Side-chain replacements in a minibinder against a bacterial protein-tyrosine-phosphatase

An isoleucine flanked by prolines marks a loop of the target, a bacterial protein-tyrosine-phosphatase. That loop and the neighbouring helices form the site considered here for a 63-residue minibinder. Every structure, and every verdict on whether a replacement strengthens, weakens or maintains binding, is computed rather than measured.

Target sequence: MSELLEQLAQRQAPLERILMVCLGNICRSPSAEGVLRAALTRHGLDQVITVDSCGTSDWHVGGQPDSRAIAHAAKRGHDISTLRARQLCEQDFHDFDLILVMDDANLADTRALAARSNSGDQALIGRLLDLLPIPLPALAAGSREVPDPYTGGPDAFERVLDLIDVACEALIAALPAATTARARS

Starting binder sequence: MTREELLRRLYERAGDREEFERVFDEVFERMSELRRKRGFRYGEDEADLSFLAAFLAAWLASA

A model of the two together, with the target as the first chain:
């Protein structure tokens, strides 16, 4: 069981604000935001948990998601076209309970920024696929990274969405009891 | 979709019964450990079933 899953299992406070992070905030993290938002609605949690996304770089700030990410998400019923790219900032470590990154480079950059933050009670930080109980066989050598689809074809975008979908369901199954109790009240 | 209905459909598609059952058992056991730490039993919540279905479908698609 990953460190992230153990931290979630031990958490007593509600988990209410979730941030998805990738490099540019145009492919993976806006797709993850859309998928998680839909999964929360299906599970009756959309009034308890809010979702946002951002990128570790400023390359695309202000821009729409990649048109291919928009199209593939739309085929699955997720409209991400209104999202706009923004860069991860120090305030995010105060505003969010859980920060989920797509790959190891994102993780390193996010943790470096968190180390400069003046918060002792910072958000939980981990890779999105750390939520899976075991690695999927399609990922090389037990990898827990969501591959960057930017240079890939349609199959790359579908693979990203498949990974995000299963990880979002894993997250919902792993939510603290305090969070799910709020949804029932 | 019920747990049993999902298992039947995935089982028919898997082709390798022993590997499928091993993966199912490992995922079930790990998720059960998480639930026991919180005082719950795995499989009592619709979220547990939704995750298991999504994971096994992703496993089969990637095999």
């Amino acid at each position: 069981m990953s460190e992230l899953l153990e931290q979630l299992a031990q958490r007593q406070a509600p988990l209410e604000r979730i941030l998805m992070v990738c490099l540019g905030n145009i492919c993976r993290s806006p797709s993850a935001e859309g998928v998680l938002r839909a999964a929360l609605t299906r599970h009756g949690l959309d009034q308890v948990i809010t979702v946002d996304s951002c990128g570790t770089s400023d390359w695309h700030v202000g821009g729409q998601p990649d048109s291919r990410a928009i199209a593939h998400a739309a085929k699955r019923g997720h409209d991400i076209s209104t999202l706009r790219a923004r860069q991860l900032c120090e305030q995010d470590f105060h505003d969010f309970d859980l920060i989920l990154v797509m790959d190891d480079a994102n993780l390193a950059d996010t943790r470096a920024l968190a180390a400069r933050s003046n918060s002792g009670d910072q958000a939980l930080i981990g890779r999105l696929l750390d939520l899976l109980p075991i690695p999927l066989p399609a990922l090389a050598a037990g990898s827990r990274e969501v591959p960057d689809p930017y240079t890939g074809g349609p199959d790359a975008f579908e693979r990203v969405l498949d990974l995000i979908d299963v990880a979002c369901e894993a997250l919902i199954a792993a939510l603290p009891a305090a969070t799910t109790a709020r949804a029932r009240s | 979709m019920t747990r049993e209905e999902l298992l039947r459909r995935l089982y028919e598609r898997a082709g390798d019964r022993e590997e499928f059952e091993r993966v199912f058992d490992e995922v079930f056991e790990r998720m059960s450990e998480l639930r026991r730490k919180r005082g719950f039993r795995y499989g009592e919540d619709e979220a547990d079933l939704s995750f298991l279905a999504a994971f096994l479908a992703a496993w089969l698609a990637s095999a």

1. What does R38Q do in the binder's second helix? Predicted affinity increases greatly, and this mutant becomes the current lead. The starting design cannot be placed reliably on the target, whereas Gln38 rests against target Ala9 and hydrogen-bonds to the backbone of Ala174 and Leu175. A neutral amide, able to both donate and accept hydrogen bonds, probably fits here better than a long, charged arginine.

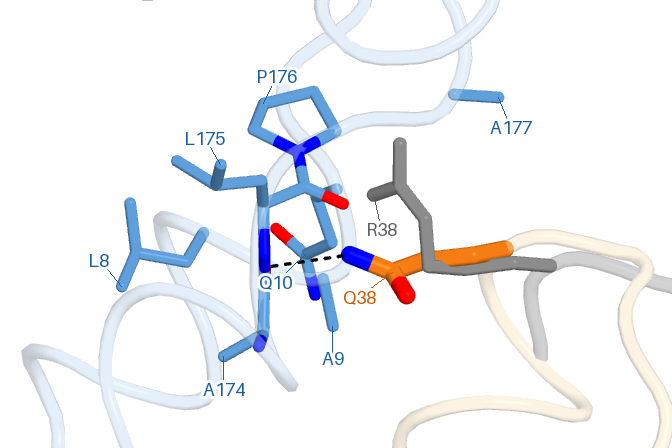
R38Q near target Ala9, Ala174 and Leu175, with the old side chain gray, the new one orange and target residues blue. Each close-up shows one of several predicted models, with close polar atoms joined by dashes; the text follows the consensus of the predictions, so the two can differ.

2. How do S62T and A63Q fare at the binder's C-terminus? The mutant ranks better, and both are carried forward. Ser62 meets target Ala138, while Thr62 also reaches Leu139, plausibly through its extra methyl group. Ala63 grazes target Pro137, and Gln63 finds no lasting partner. Elsewhere, binder Met31 gains target Ala173, while binder Phe51, Ala58 and Trp59 give up contacts. Neither replacement can be credited alone.

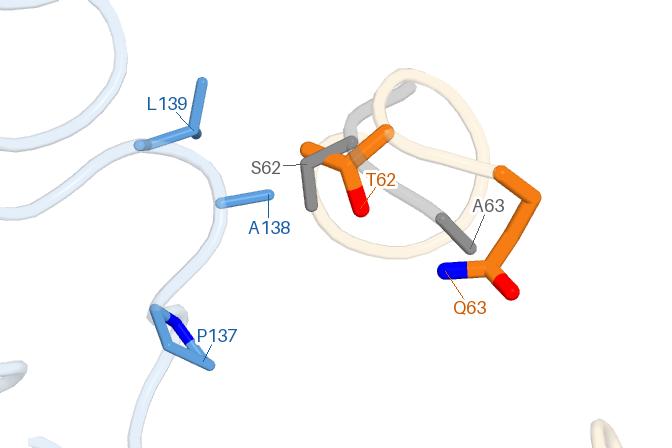
S62T and A63Q beside target Pro137, Ala138 and Leu139.

3. What follows from the charge reversal E33K in the second helix? It is predicted to be deleterious and is dropped. Glu33 lies against target Met1, but Lys33 holds no stable contact. Binder Met31 also loses target Ala173, although binder Ala58 gains target Leu136. Glutamate may help settle the target's N-terminus against this helix.

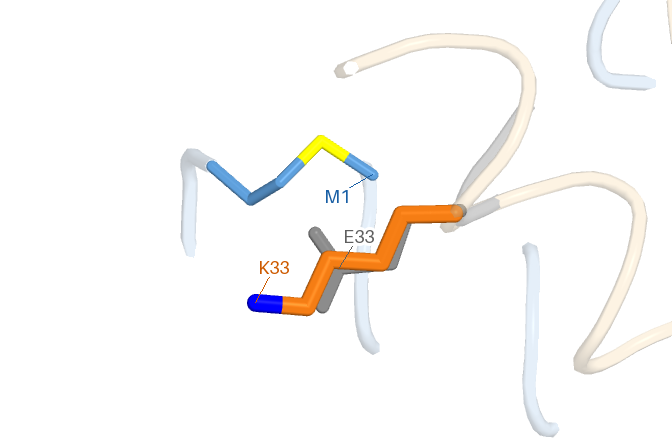
E33K next to target Met1.

4. What if the third helix carries D48M and F55V? The mutant ranks far worse, so the current lead stays. In the lead, Asp48 only brushes target Ala173, while Phe55 nestles among target Ile134, Leu136 and Val166. The mutant has no dependable binding arrangement. Valine is probably too short to span the target's loop and helix, though D48M may contribute.

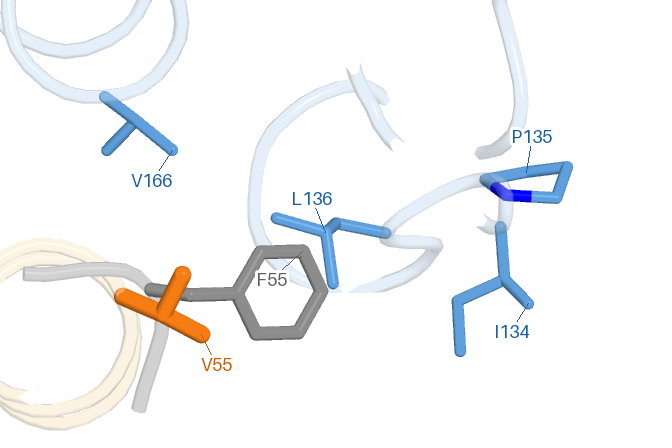
F55V with target Ile134, Leu136 and Val166.

5. How does the binder's loop respond to F40R? The replacement is predicted to be neutral and is not kept. Phe40 leans on target Ala177, whereas Arg40 sits near the like charge of target Arg184. Binder Asp45 gains a salt bridge to that arginine, and binder Phe51 meets target Ala173, so gains and losses may cancel.

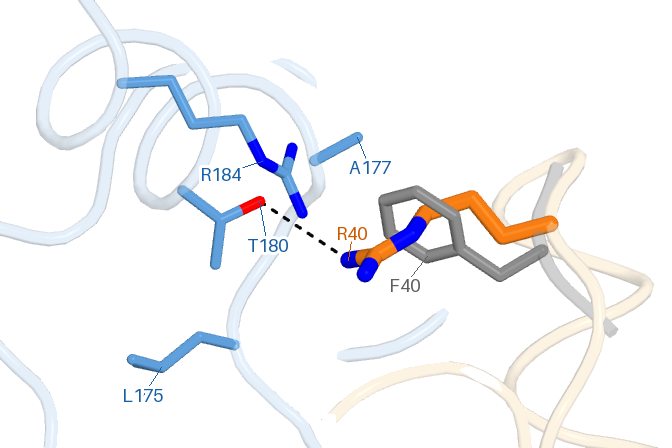
F40R near target Ala177, Thr180 and Arg184.

6. And F40M, paired with A54V in the third helix? Predicted affinity is essentially unchanged, and the current lead stands. Met40 keeps phenylalanine's contact with target Ala177. Val54 retains alanine's contact with target Glu169 and adds Val166, while binder Phe51 picks up target Ala173. The extra contacts bring no evident advantage.

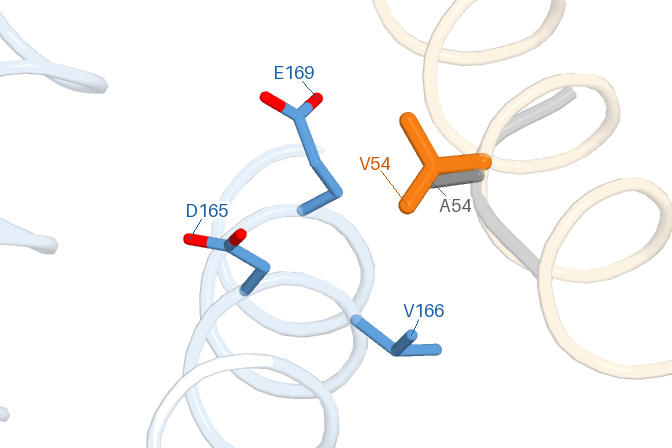
A54V beside target Asp165, Val166 and Glu169.

7. What comes of E26W in the second helix together with T62L? Predicted affinity decreases sharply, and both are discarded. Trp26 touches target Ile134, as glutamate does. Leu62 keeps target Ala138 but exchanges Leu139 for Asp162, a poor partner for a hydrocarbon. Binder Val27 and Arg30 lose target Pro133, suggesting that added bulk disturbs the second helix's fit, though the two effects are not separated.

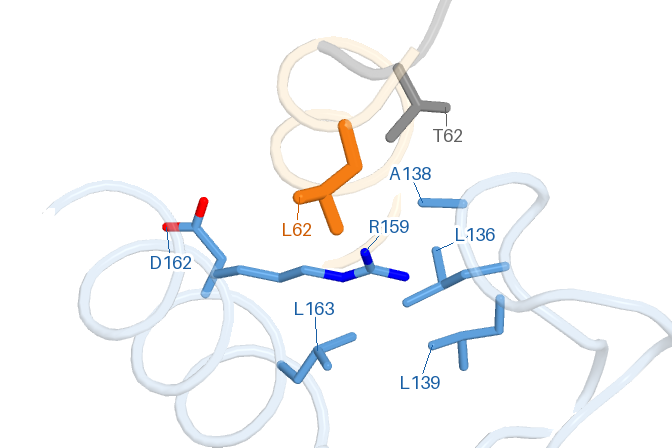
T62L with target Ala138, Leu139 and Asp162.

8. Where do R35A and F55L leave the design? It ranks far worse, with no trustworthy placement on the target, and is set aside. In the current lead, Arg35 hydrogen-bonds from the second helix to the backbone of target Ala173 and Leu175, which alanine's side chain cannot do. Leucine stays hydrophobic but lacks the ring that Phe55 lays against target Ile134, Leu136 and Val166. Either loss could be responsible.

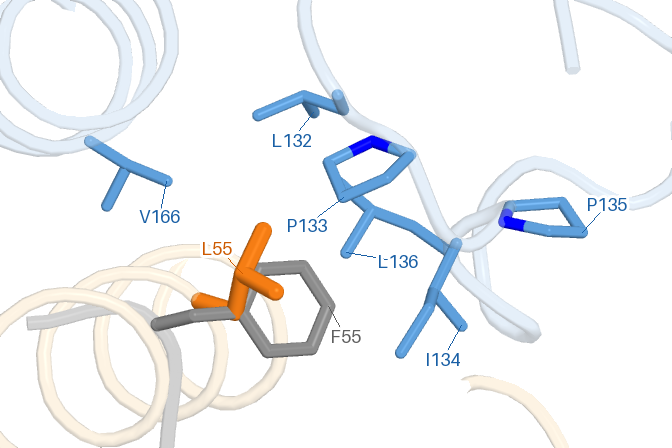
F55L among target Leu132, Ile134, Leu136 and Val166.

9. What happens with R30V in the second helix and A58L in the third? The pair is predicted to be beneficial and joins the current lead. Arg30 contacts target Pro133 and Ile134, hydrogen-bonding to the proline's backbone; Val30 instead sits against target Met1 and Pro133. Ala58 hardly reaches target Leu136 and Val166, whereas Leu58 engages Leu139, Asp162 and Val166. Binder Phe51 gains target Val166 too, while binder Ala54 loses target Glu169. Fuller hydrophobic packing may outweigh the lost hydrogen bond.

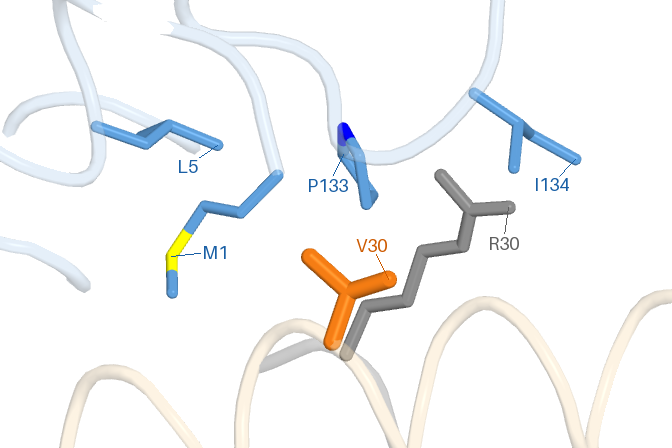
R30V near target Met1, Pro133 and Ile134.

10. How do M31F and K37R affect the second helix? Predicted affinity decreases, and neither is retained. Met31 contacts target Pro133 and Ala173, and Phe31 adds Leu5, Ala170 and Ala174. Arg37 keeps target Ala9 and reaches Met1, but lacks the salt bridge from Lys37 to target Glu6. Binder Leu58 and Thr62 both leave target Leu139. These losses may cost more than the ring gains.

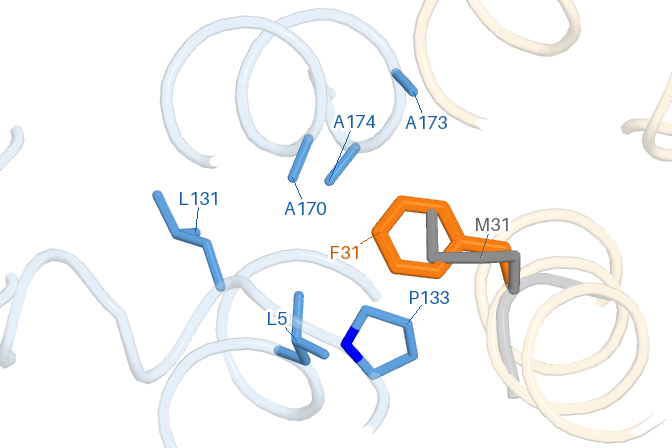
M31F among target Leu5, Pro133, Ala170, Ala173 and Ala174.

11. What about E46P and S50A, early in the third helix? The mutant ranks about level with the current lead, which remains in place. Neither Glu46 nor Pro46 engages the target consistently. Ser50 hydrogen-bonds to target Glu169, while Ala50 merely skims Glu169 and His43, and binder Arg35 adds packing against target Ala173. The serine's hydrogen bond appears dispensable.

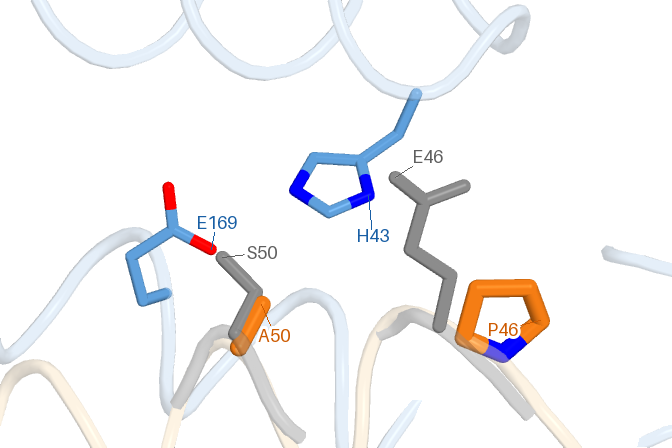
S50A and E46P with target His43 and Glu169.

12. What is the effect of Q38D with F51L? The pair is predicted to be strongly deleterious and is rejected; no convincing complex emerges. In the current lead, Gln38 hydrogen-bonds to the backbone of target Leu8 and Ala174, and Phe51 covers target Pro133, Val166, Glu169, Ala170 and Ala173. Charged aspartate cannot donate to backbone carbonyls, and leucine offers less surface than phenylalanine, so both are plausible causes.

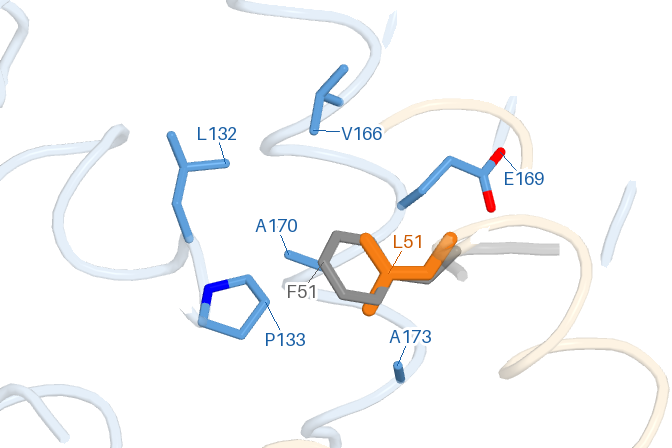
F51L with target Pro133, Val166, Glu169, Ala170 and Ala173.

13. What does E26F do on its own? Predicted affinity decreases steeply, so glutamate stays. Both side chains touch target Ile134, but the third helix loses contacts: binder Ser50, Phe51 and Leu58 part from target Glu169, Val166 and Leu139, respectively. The local contact does not explain the outcome; the ring may alter how the whole binder sits.

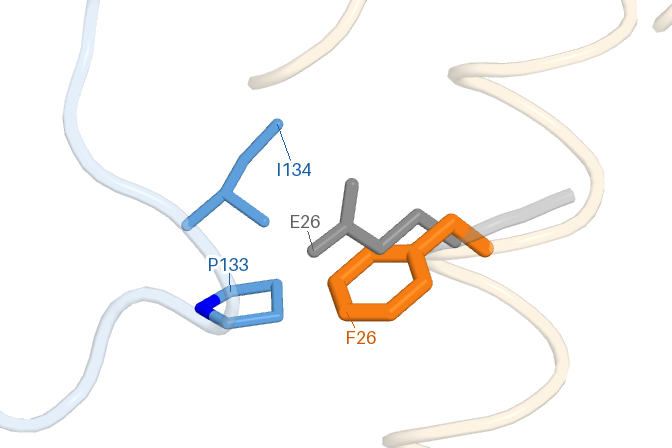
E26F beside target Pro133 and Ile134.

14. How does a mutant with R35F and T62I compare? It ranks far worse and is not taken forward. Phe35 touches target Ala174 but forfeits arginine's backbone hydrogen bonds. Ile62 keeps target Ala138 and moves from Leu139 to Leu136 and Pro137. Binder Glu33 loses target Met1, and binder Lys37 its salt bridge to target Glu6. Lost polar anchoring is a likely cause, although neither replacement is isolated.

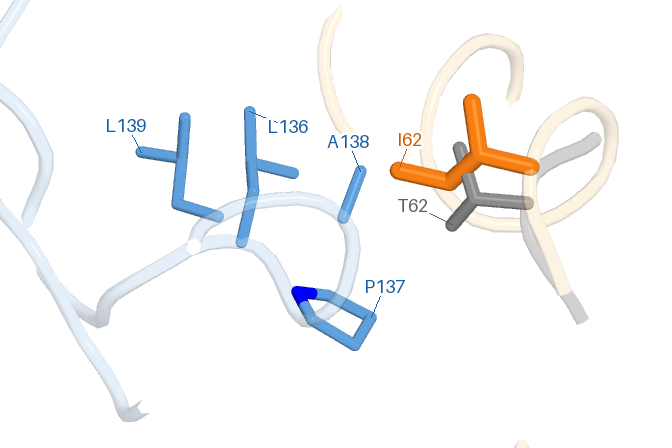
T62I along target Leu136, Pro137, Ala138 and Leu139.

15. What results from combining E26Y and Q38M? Predicted affinity decreases greatly, leaving the current lead unchanged. Tyr26 preserves glutamate's contact with target Ile134. Met38 lies against target Met1, Glu6 and Ala9 without glutamine's hydrogen bonds. The binder shifts on the target, and its Val27 and Met31 lose target Pro133. Both the ring, given the outcome of E26F, and the missing amide may contribute.

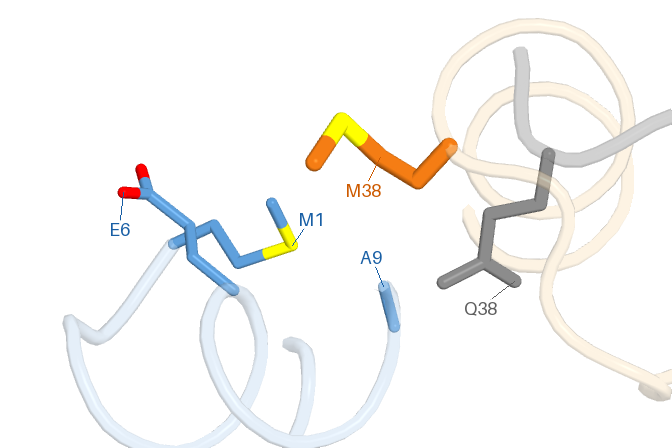
Q38M near target Met1, Glu6 and Ala9, with the old binder laid onto the new pose.

The best design overall is mutant 9, carrying R30V, R38Q, A58L, S62T and A63Q. It ranks far better than the start, and its interface is predicted with confidence.

Final binder sequence: MTREELLRRLYERAGDREEFERVFDEVFEVMSELRRKQGFRYGEDEADLSFLAAFLALWLATQ

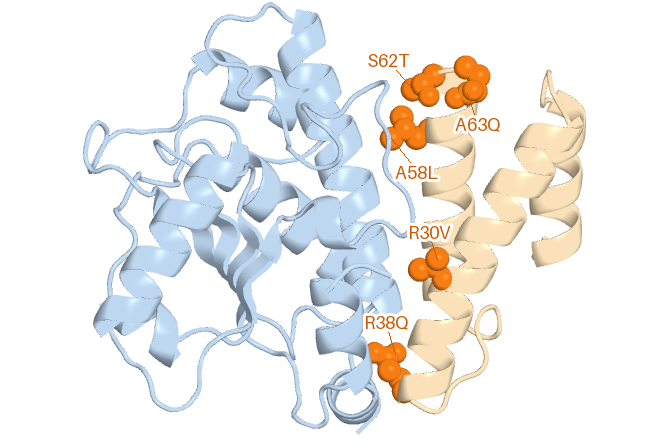
The whole final complex, with the target pale blue, the binder pale orange and side chains that differ from the start as orange spheres.

The predictions favor a hydrophobic face held by polar anchors. Binder Phe51 and Phe55 span the target's Leu132 to Leu136 loop and its Val166 helix, while binder Leu58 and Thr62 reach target Leu139. On the binder's second helix, nonpolar Val27, Val30, Met31 and Leu34 cover the surface around target Pro133 and Met1. The best-supported anchor is binder Gln38, whose amide bonds to the target backbone. Nearby, the predictions favor keeping binder Arg35 as a hydrogen-bond donor, Lys37 opposite target Glu6, and binder Glu33 against target Met1. Binder positions 40, 46, 50 and 54 tolerate the replacements tried.

The predictions disfavor aromatic rings at binder position 26 and lysine at 33. With less certainty, because the replacements come in pairs, they also argue against shrinking Phe51 or Phe55, removing the hydrogen-bond donors at 35 and 38, or placing a larger hydrophobic side chain at 62.